The target is a SnoaL-like domain-containing protein.

Target sequence: MTQSNDTLFREFVEAFNTKDADRLAPYLHPDVVFHAYGDERVRGLDAVLDVWRGVFGTFAEIRFATVHQAVDGDVVIAEQVHGLGLPGRPVASVMNMAIYEIRDGRIAAWRDYTNPQYASTLVSG

Starting nanobody, numbered sequentially along the chain: QLQLVESGGGLVQAGGSMRLSCAASRNIDNYAMGWHRQAPGKQRELVAKIVVDITTYADSVKGRFTISRDNTKNTVYLQMNSLKVEDTAVYYCAAISLTTFNRYWGQGTQVTVSS

Backbone model:
């Protein structure tokens, strides 16, 4: 099946918004590395899925909405708004930029950039 | 990076009580905190979690265990009452960053409940 990296990423975001970590697995390389700026790298499919299982079990609301995306060969760059709601709290809108590297038709690197101090004030405040 | 160190485990008689503590290496205001346990030959399971002020418990421990946190001391507690032999496990402190989403685990502390 022929699939552009634009389409692959849009499908990944749709899968993410189902809040079912198992739906992410087909889009992630076995050697995937997730790296949130300012924190430690998370290496490997099982570890990255465990991160998202934890997040989906923590937030009452989580939704990624892509504002802009661009493709440079095997790299996808995305601007997103992350809707994040803790139990009993309003949903916060957190601005995000991310870079995804595609290898063998799957996301092999996921570098996430946000302002963690500002995000904290919106999510926890 | 966040480091978590559990303490307070050991041997206790069935029907007894025990309090576990988890010391964090930095401020935990922006973390969801929890306790998991793993009995021999079993998968690690959630015991209790606290997200801001909302607590959640596994059905097997409701009414007997209480999770609490003291953010001024960067510490999370698990008060375990009416202990049963089935509660025997290694207990792990866990944290999830609410801003970076990374998950952290402590080294675990053994709790052994004898009849």
């Amino acid at each position: 099946m022929t699939q552009s990296n634009d389409t692959l990423f849009r499908e990944f975001v749709e899968a993410f918004n189902t809040k079912d970590a198992d739906r992410l697995a087909p889009y992630l390389h076995p050697d995937v590395v997730f790296h949130a700026y300012g924190d430690e790298r998370v290496r490997g499919l099982d570890a990255v899925l465990d991160v998202w299982r934890g997040v989906f079990g923590t937030f009452a609301e989580i939704r990624f909405a892509t504002v802009h995306q661009a493709v440079d060969g095997d790299v996808v760059i995305a601007e997103q708004v992350h809707g994040l709601g803790l139990p009993g709290r309003p949903v916060a809108s957190v601005m995000n930029m991310a870079i995804y590297e595609i290898r063998d038709g799957r996301i092999a690197a996921w570098r996430d950039y946000t302002n963690p101090q500002y995000a904290s004030t919106l999510v926890s405040g | 990076q966040l480091q978590l160190v559990e303490s307070g485990g050991g041997l206790v008689q069935a029907g007894g009580s025990m309090r576990l503590s988890c010391a964090a290496s930095r401020n935990i205001d922006n973390y969801a905190m929890g306790w998991h346990r793993q009995a021999p030959g079993k998968q690690r399971e959630l015991v209790a979690k606290i997200v801001v002020d909302i607590t959640t418990y596994a059905d097997s421990v409701k009414g007997r265990f209480t999770i609490s946190r003291d953010n001024t001391k960067n510490t999370v507690y698990l008060q375990m009452n009416s202990l049963k032999v089935e509660d025997t496990a290694v207990y792990y402190c866990a944290a999830i960053s609410l801003t970076t989403f990374n998950r952290y685990w402590g080294q675990g502390t053994q709790v052994t409940v004898s009849s």

All structures and binding outcomes here are computed predictions, not measurements.

## Trial 1

When D53A, L98N and T100M are applied to the starting nanobody, binding should weaken sharply. The variant has no reliable pose. In the start, binder L98 rests against target F59 and L86, and binder T100 hydrogen-bonds to target D39. A polar 98 and a longer, hydroxyl-free 100 plausibly suit neither site.

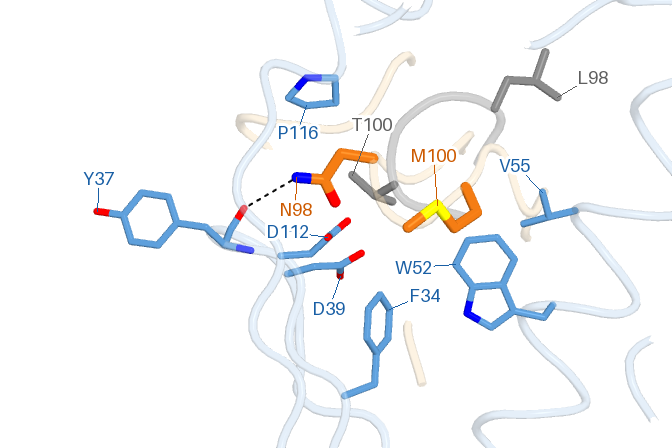
T100M and L98N near target D39, W52 and V55, with old side chains gray, new ones orange and target residues blue. Each close-up shows one of several predicted models, with close polar atoms joined by dashes; the description keeps to bonds found in a majority of the models.

## Trial 2

For I54V, L98F and N102G, the model predicts greatly impaired binding relative to the start. Binder V54 still meets target P87, while F98 trades target F59 for T58. Glycine at 102 gives up hydrogen bonds to target D39 and the E40 backbone, and binder T100 loses its packing too, suggesting a loosened CDR3.

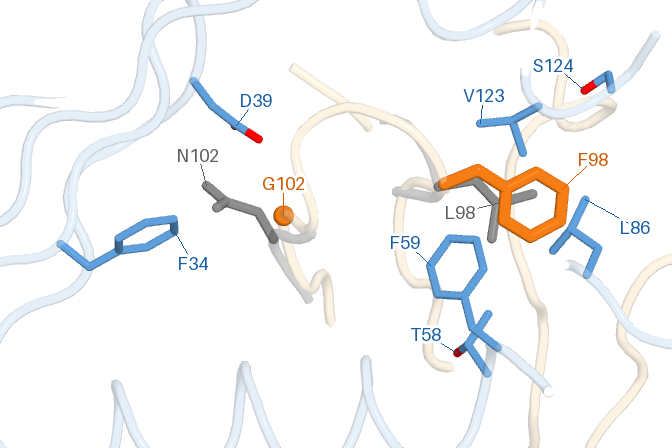
L98F and N102G with target D39, T58, F59 and L86.

## Trial 3

Together, A32N, V51T and T100Y push predicted binding far below the start. The model cannot place this variant with confidence. Threonine may be too polar where binder V51 meets target T58, L86 and P87, and tyrosine too bulky beside target A36 and D39.

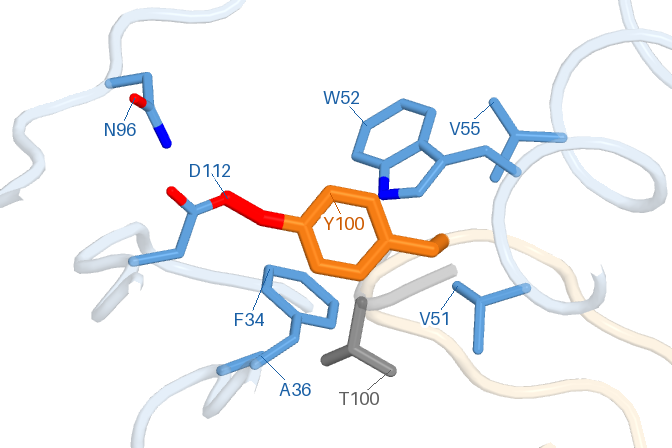
T100Y with target F34, A36 and W52.

## Trial 4

Given N30L, I96Q and T100S, the variant is expected to bind better than the start. Binder Q96 keeps the contact with target G54 and adds packing and a backbone hydrogen bond at V55, a bond isoleucine's side chain cannot make. Binder S100 preserves the hydrogen bond to target D39, while L30 exchanges bonds to target S120 and S124 for nonpolar contact with A119 and V123. The credit cannot be divided, and all three changes carry forward.

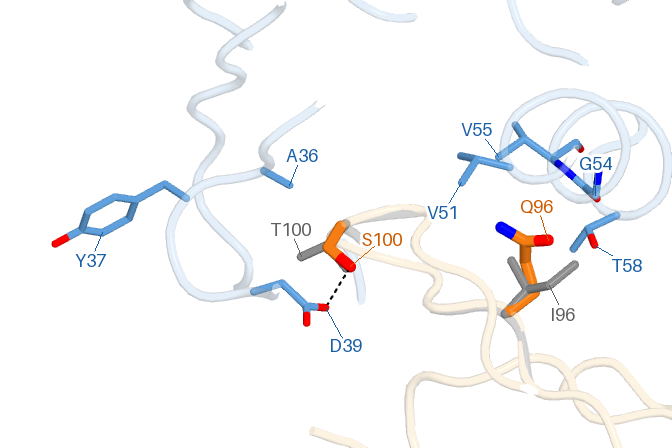
T100S and I96Q with target D39, G54 and V55.

## Trial 5

The computed verdict on V52D, Q96I and S100R is strongly destabilizing for binding, compared with the best design so far. No dependable pose emerges. Likely costs are a charge where binder V52 touched target V123, loss of the amide that bonded to target V55, and an arginine too long for its site despite the nearby negative charge of target D39.

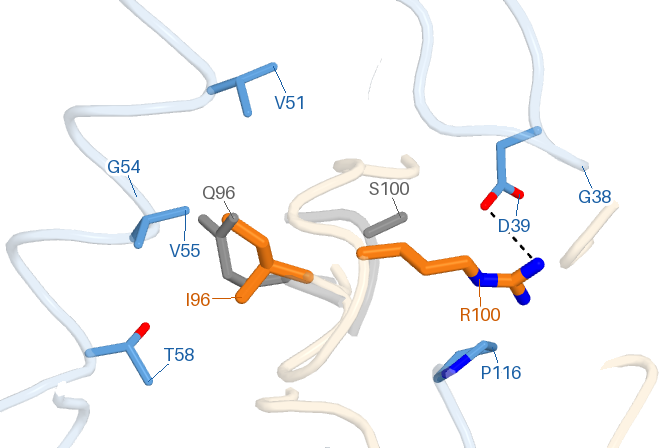
S100R and Q96I with target D39, G54 and V55.

## Trial 6

With D53N, Q96L and L98I applied, predicted binding weakens. Neutral N53 loses the salt bridge that binder D53 makes with target R89. Binder L96 reaches target T58 but no longer bonds to the V55 backbone, and I98 only grazes target F59, L86 and S124. Shape may therefore matter at 98 as well as hydrophobicity.

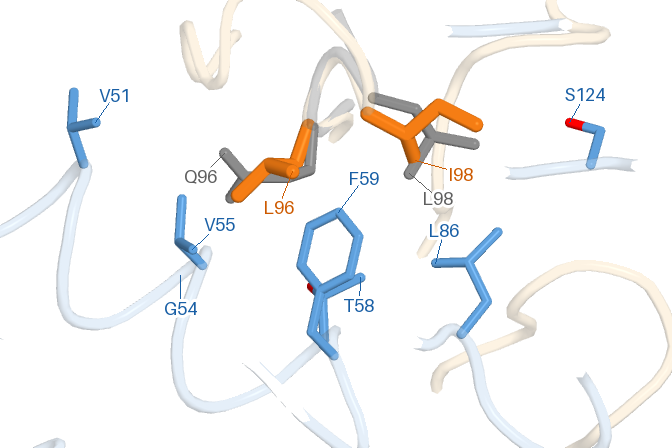
Q96L and L98I with target V55, T58, F59 and L86.

## Trial 7

The model's output for D53S and R103K is impaired binding. Binder K103 gains a salt bridge to target D50, but binder W105 loses its hydrogen bond there, and position 53 again loses target R89. The hydrogen bond from binder Q96 also moves along the target backbone from V55 to V51. The new charge pair apparently fails to repay the losses.

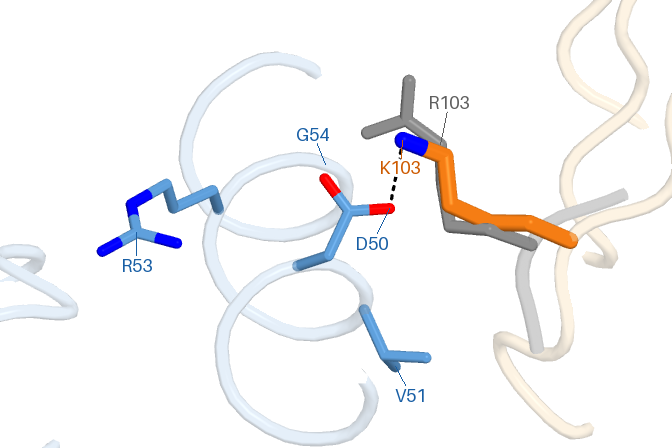
R103K with target D50, R53 and G54.

## Trial 8

In combination, I54T, S100E and Y104K drive modelled binding steeply downward. Binder T54 keeps target P87, and K104 replaces a hydrogen bond to target D39 with a salt bridge. Binder E100, however, hardly reaches that aspartate. Replacing a hydroxyl donor with a like charge is a plausible source of the damage.

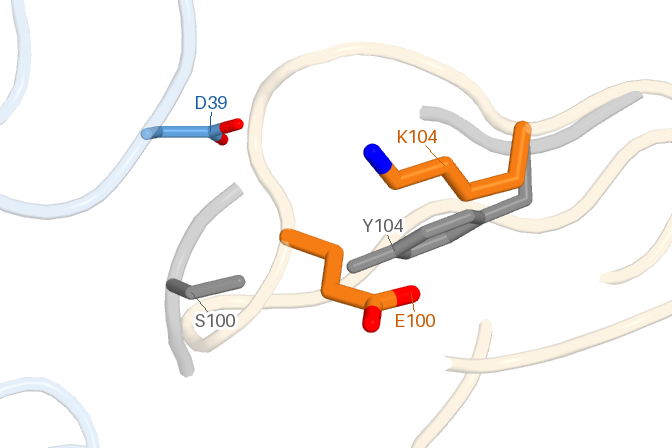
S100E and Y104K beside target D39, with the old binder laid onto the new pose.

## Trial 9

Given I54S and S100T, binding is expected to surpass that of the best design so far. Binder T100 retains the hydrogen bond to target D39 and adds contact with A36, probably through its extra methyl group. Binder S54 still touches target P87, so that contact needs no large hydrophobe. Both changes carry forward.

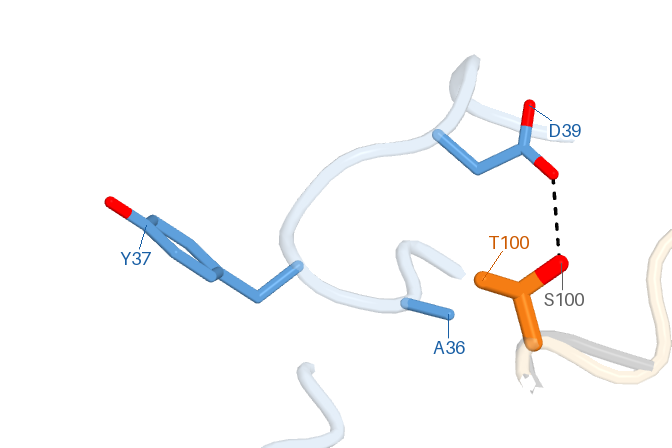
S100T with target A36, Y37 and D39.

## Trial 10

S54I with N102L is predicted to be strongly destabilizing for binding. Binder L102 touches target F34, D39, E40 and V42, but forfeits asparagine's hydrogen bonds to target D39 and the E40 backbone. Because binder I54 keeps target P87 and is tolerated in trial 4, the missing bonds are the likelier cause. Wider packing does not seem to replace them.

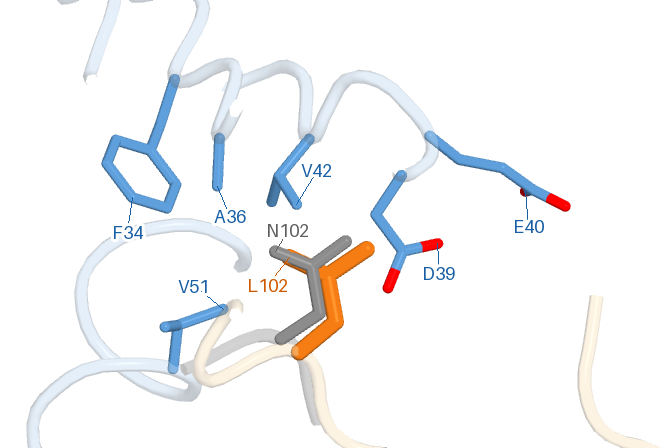
N102L with target F34, D39, E40 and V42.

## Trial 11

When V51E, S54A and N102Y are applied, binding should become much weaker. The pose is uncertain, so only the old contacts offer clues. Glutamate brings charge to where binder V51 meets nonpolar target L86 and P87, and tyrosine replaces the compact amide that bonds to target D39 and E40.

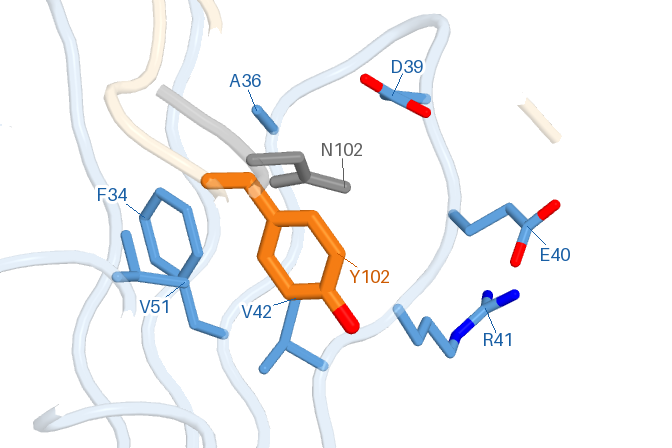
N102Y near target D39, E40 and V42, with the variant laid onto the earlier design's pose.

## Trial 12

For L98F, T100Y and Y104Q, the model reports severely impaired binding. It finds no convincing placement. Binder T100 and Y104 both hydrogen-bond to target D39 in the best design so far, so the changes may disturb that cluster while also crowding target F59 and L86 with a ring.

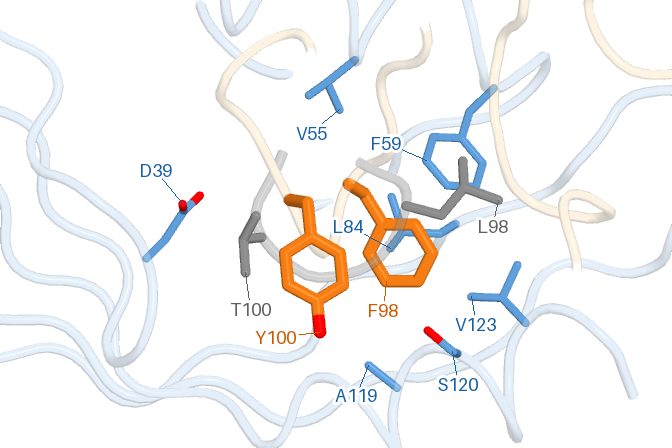
L98F and T100Y with target D39, V55, F59 and L84.

## Trial 13

Q96A and L98W push predicted binding far downward. Again the complex has no trustworthy pose. Alanine cannot supply glutamine's hydrogen bond to the target V55 backbone, and tryptophan is probably too large for leucine's place against target F59 and L86.

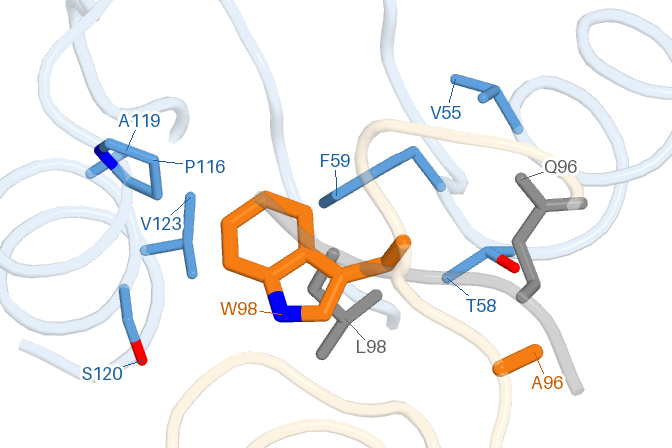
L98W and Q96A with target V55, T58 and F59.

## Trial 14

Given V51Y and T99I, binding is expected to fall short of the best design so far. Binder I99 extends its contact from target A119 to P116 and S120 as well. Binder Y51, though, keeps only target P87, losing T58 and L86, and binder V52 leaves target V123. The CDR2 losses may outweigh the added CDR3 contact.

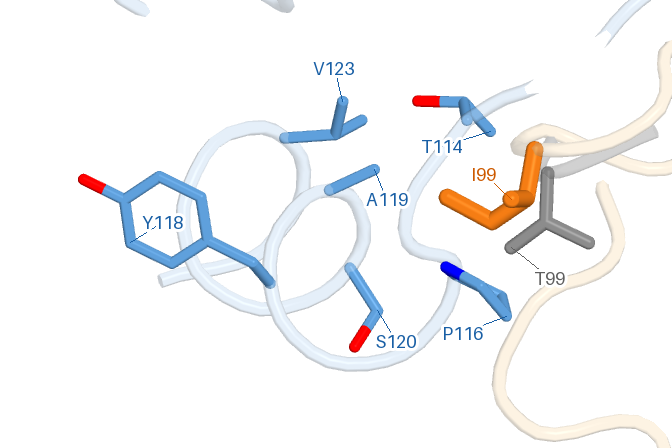
T99I with target P116, A119 and S120.

## Trial 15

The computed verdict on K49T, Q96F and F101Y is a large loss of binding. Binder T49 and F96 lack the earlier hydrogen bonds to the target backbone at G57 and V55, respectively. Binder Y101 stays against target W52, V55 and F59 but loses L84, and its hydroxyl may sit poorly in this nonpolar pocket.

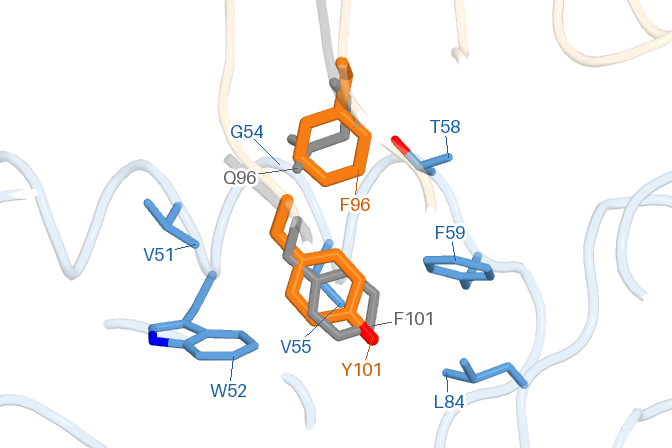
F101Y and Q96F with target W52, V55, F59 and L84.

## Trial 16

When L30N, K49H and V52Y are applied, predicted binding strengthens. Binder Y52 spans target L86, R89 and S124, a mixed surface suited to a ring with a polar tip, whereas valine met only V123. Binder H49 exchanges a backbone bond at target G57 for packing and a hydrogen bond at T58, and binder N30 regains its bond to target S120. Any of these may contribute, and all three carry forward.

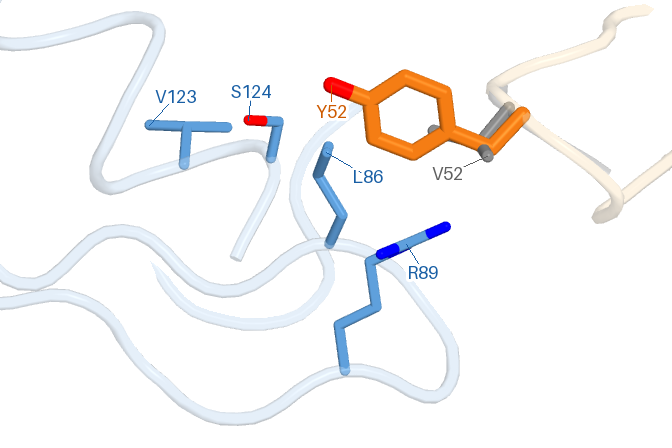
V52Y with target L86, R89, V123 and S124.

## Trial 17

Modelling L98F, N102H and R103N gives greatly impaired binding. As in trial 2, binder F98 misses target F59. Binder H102 touches target D39 without either of asparagine's hydrogen bonds, and N103 replaces arginine's packing and salt bridge at target D50 with a backbone hydrogen bond. The losses probably add up.

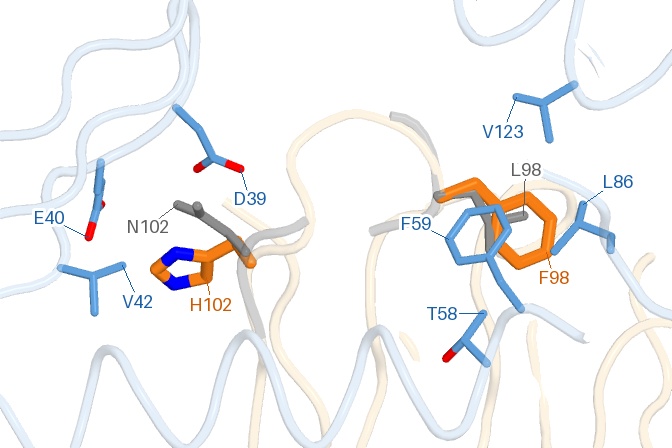
N102H and L98F with target D39, E40, F59 and L86.

## Trial 18

N30T and L98Q send predicted binding sharply downward. Binder T30 loses the hydrogen bond to target S120, and Q98 merely brushes target T58, F59, L86 and V123. A polar amide seems a poor substitute for leucine on this largely hydrophobic patch, although its effect is not isolated.

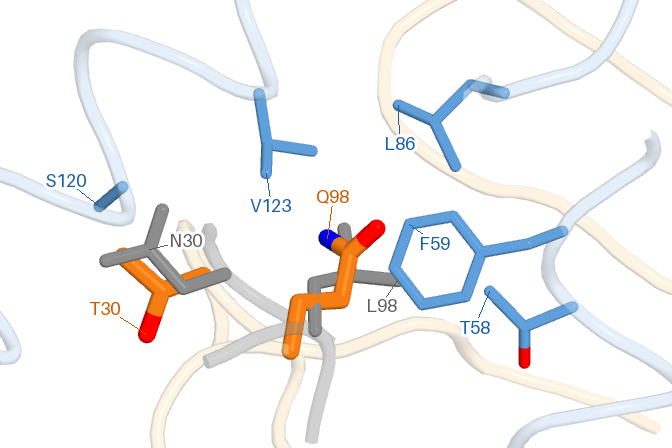
L98Q and N30T with target F59, L86 and S120.

## What the target wants

The best design overall comes from trial 16 and is predicted to bind far better than the start. Its net changes are K49H, V52Y, I54S and I96Q.

Final sequence: QLQLVESGGGLVQAGGSMRLSCAASRNIDNYAMGWHRQAPGKQRELVAHIVYDSTTYADSVKGRFTISRDNTKNTVYLQMNSLKVEDTAVYYCAAQSLTTFNRYWGQGTQVTVSS

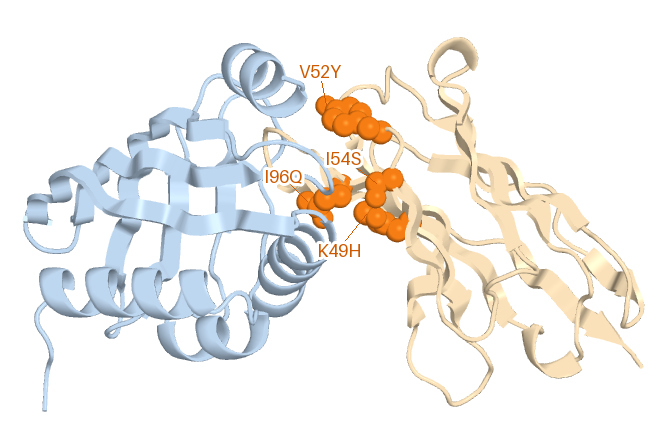
The final complex, with the target pale blue, the binder pale orange and the side chains that differ from the start as orange spheres.

The predictions favor an interface carried by CDR3. Its hydrophobic part places binder L98 on target F59 and L86, and binder F101 among target W52, V55, F59 and L84. Its polar part surrounds target D39 with hydrogen-bond donors: a small hydroxyl side chain at binder 100, asparagine at 102 and tyrosine at 104. Binder Q96 bonds to the target V55 backbone, while binder R103 and W105 engage target D50.

Outside CDR3, the favored binder has nonpolar V51 and aromatic Y52 around target L86, H49 at target T58, and N30 at target S120.

The predictions argue against bulk or charge at binder 100 and against replacing binder V51, L98 or N102. Every variant doing so ranks lower, although each also carries other changes, so these preferences remain inferences.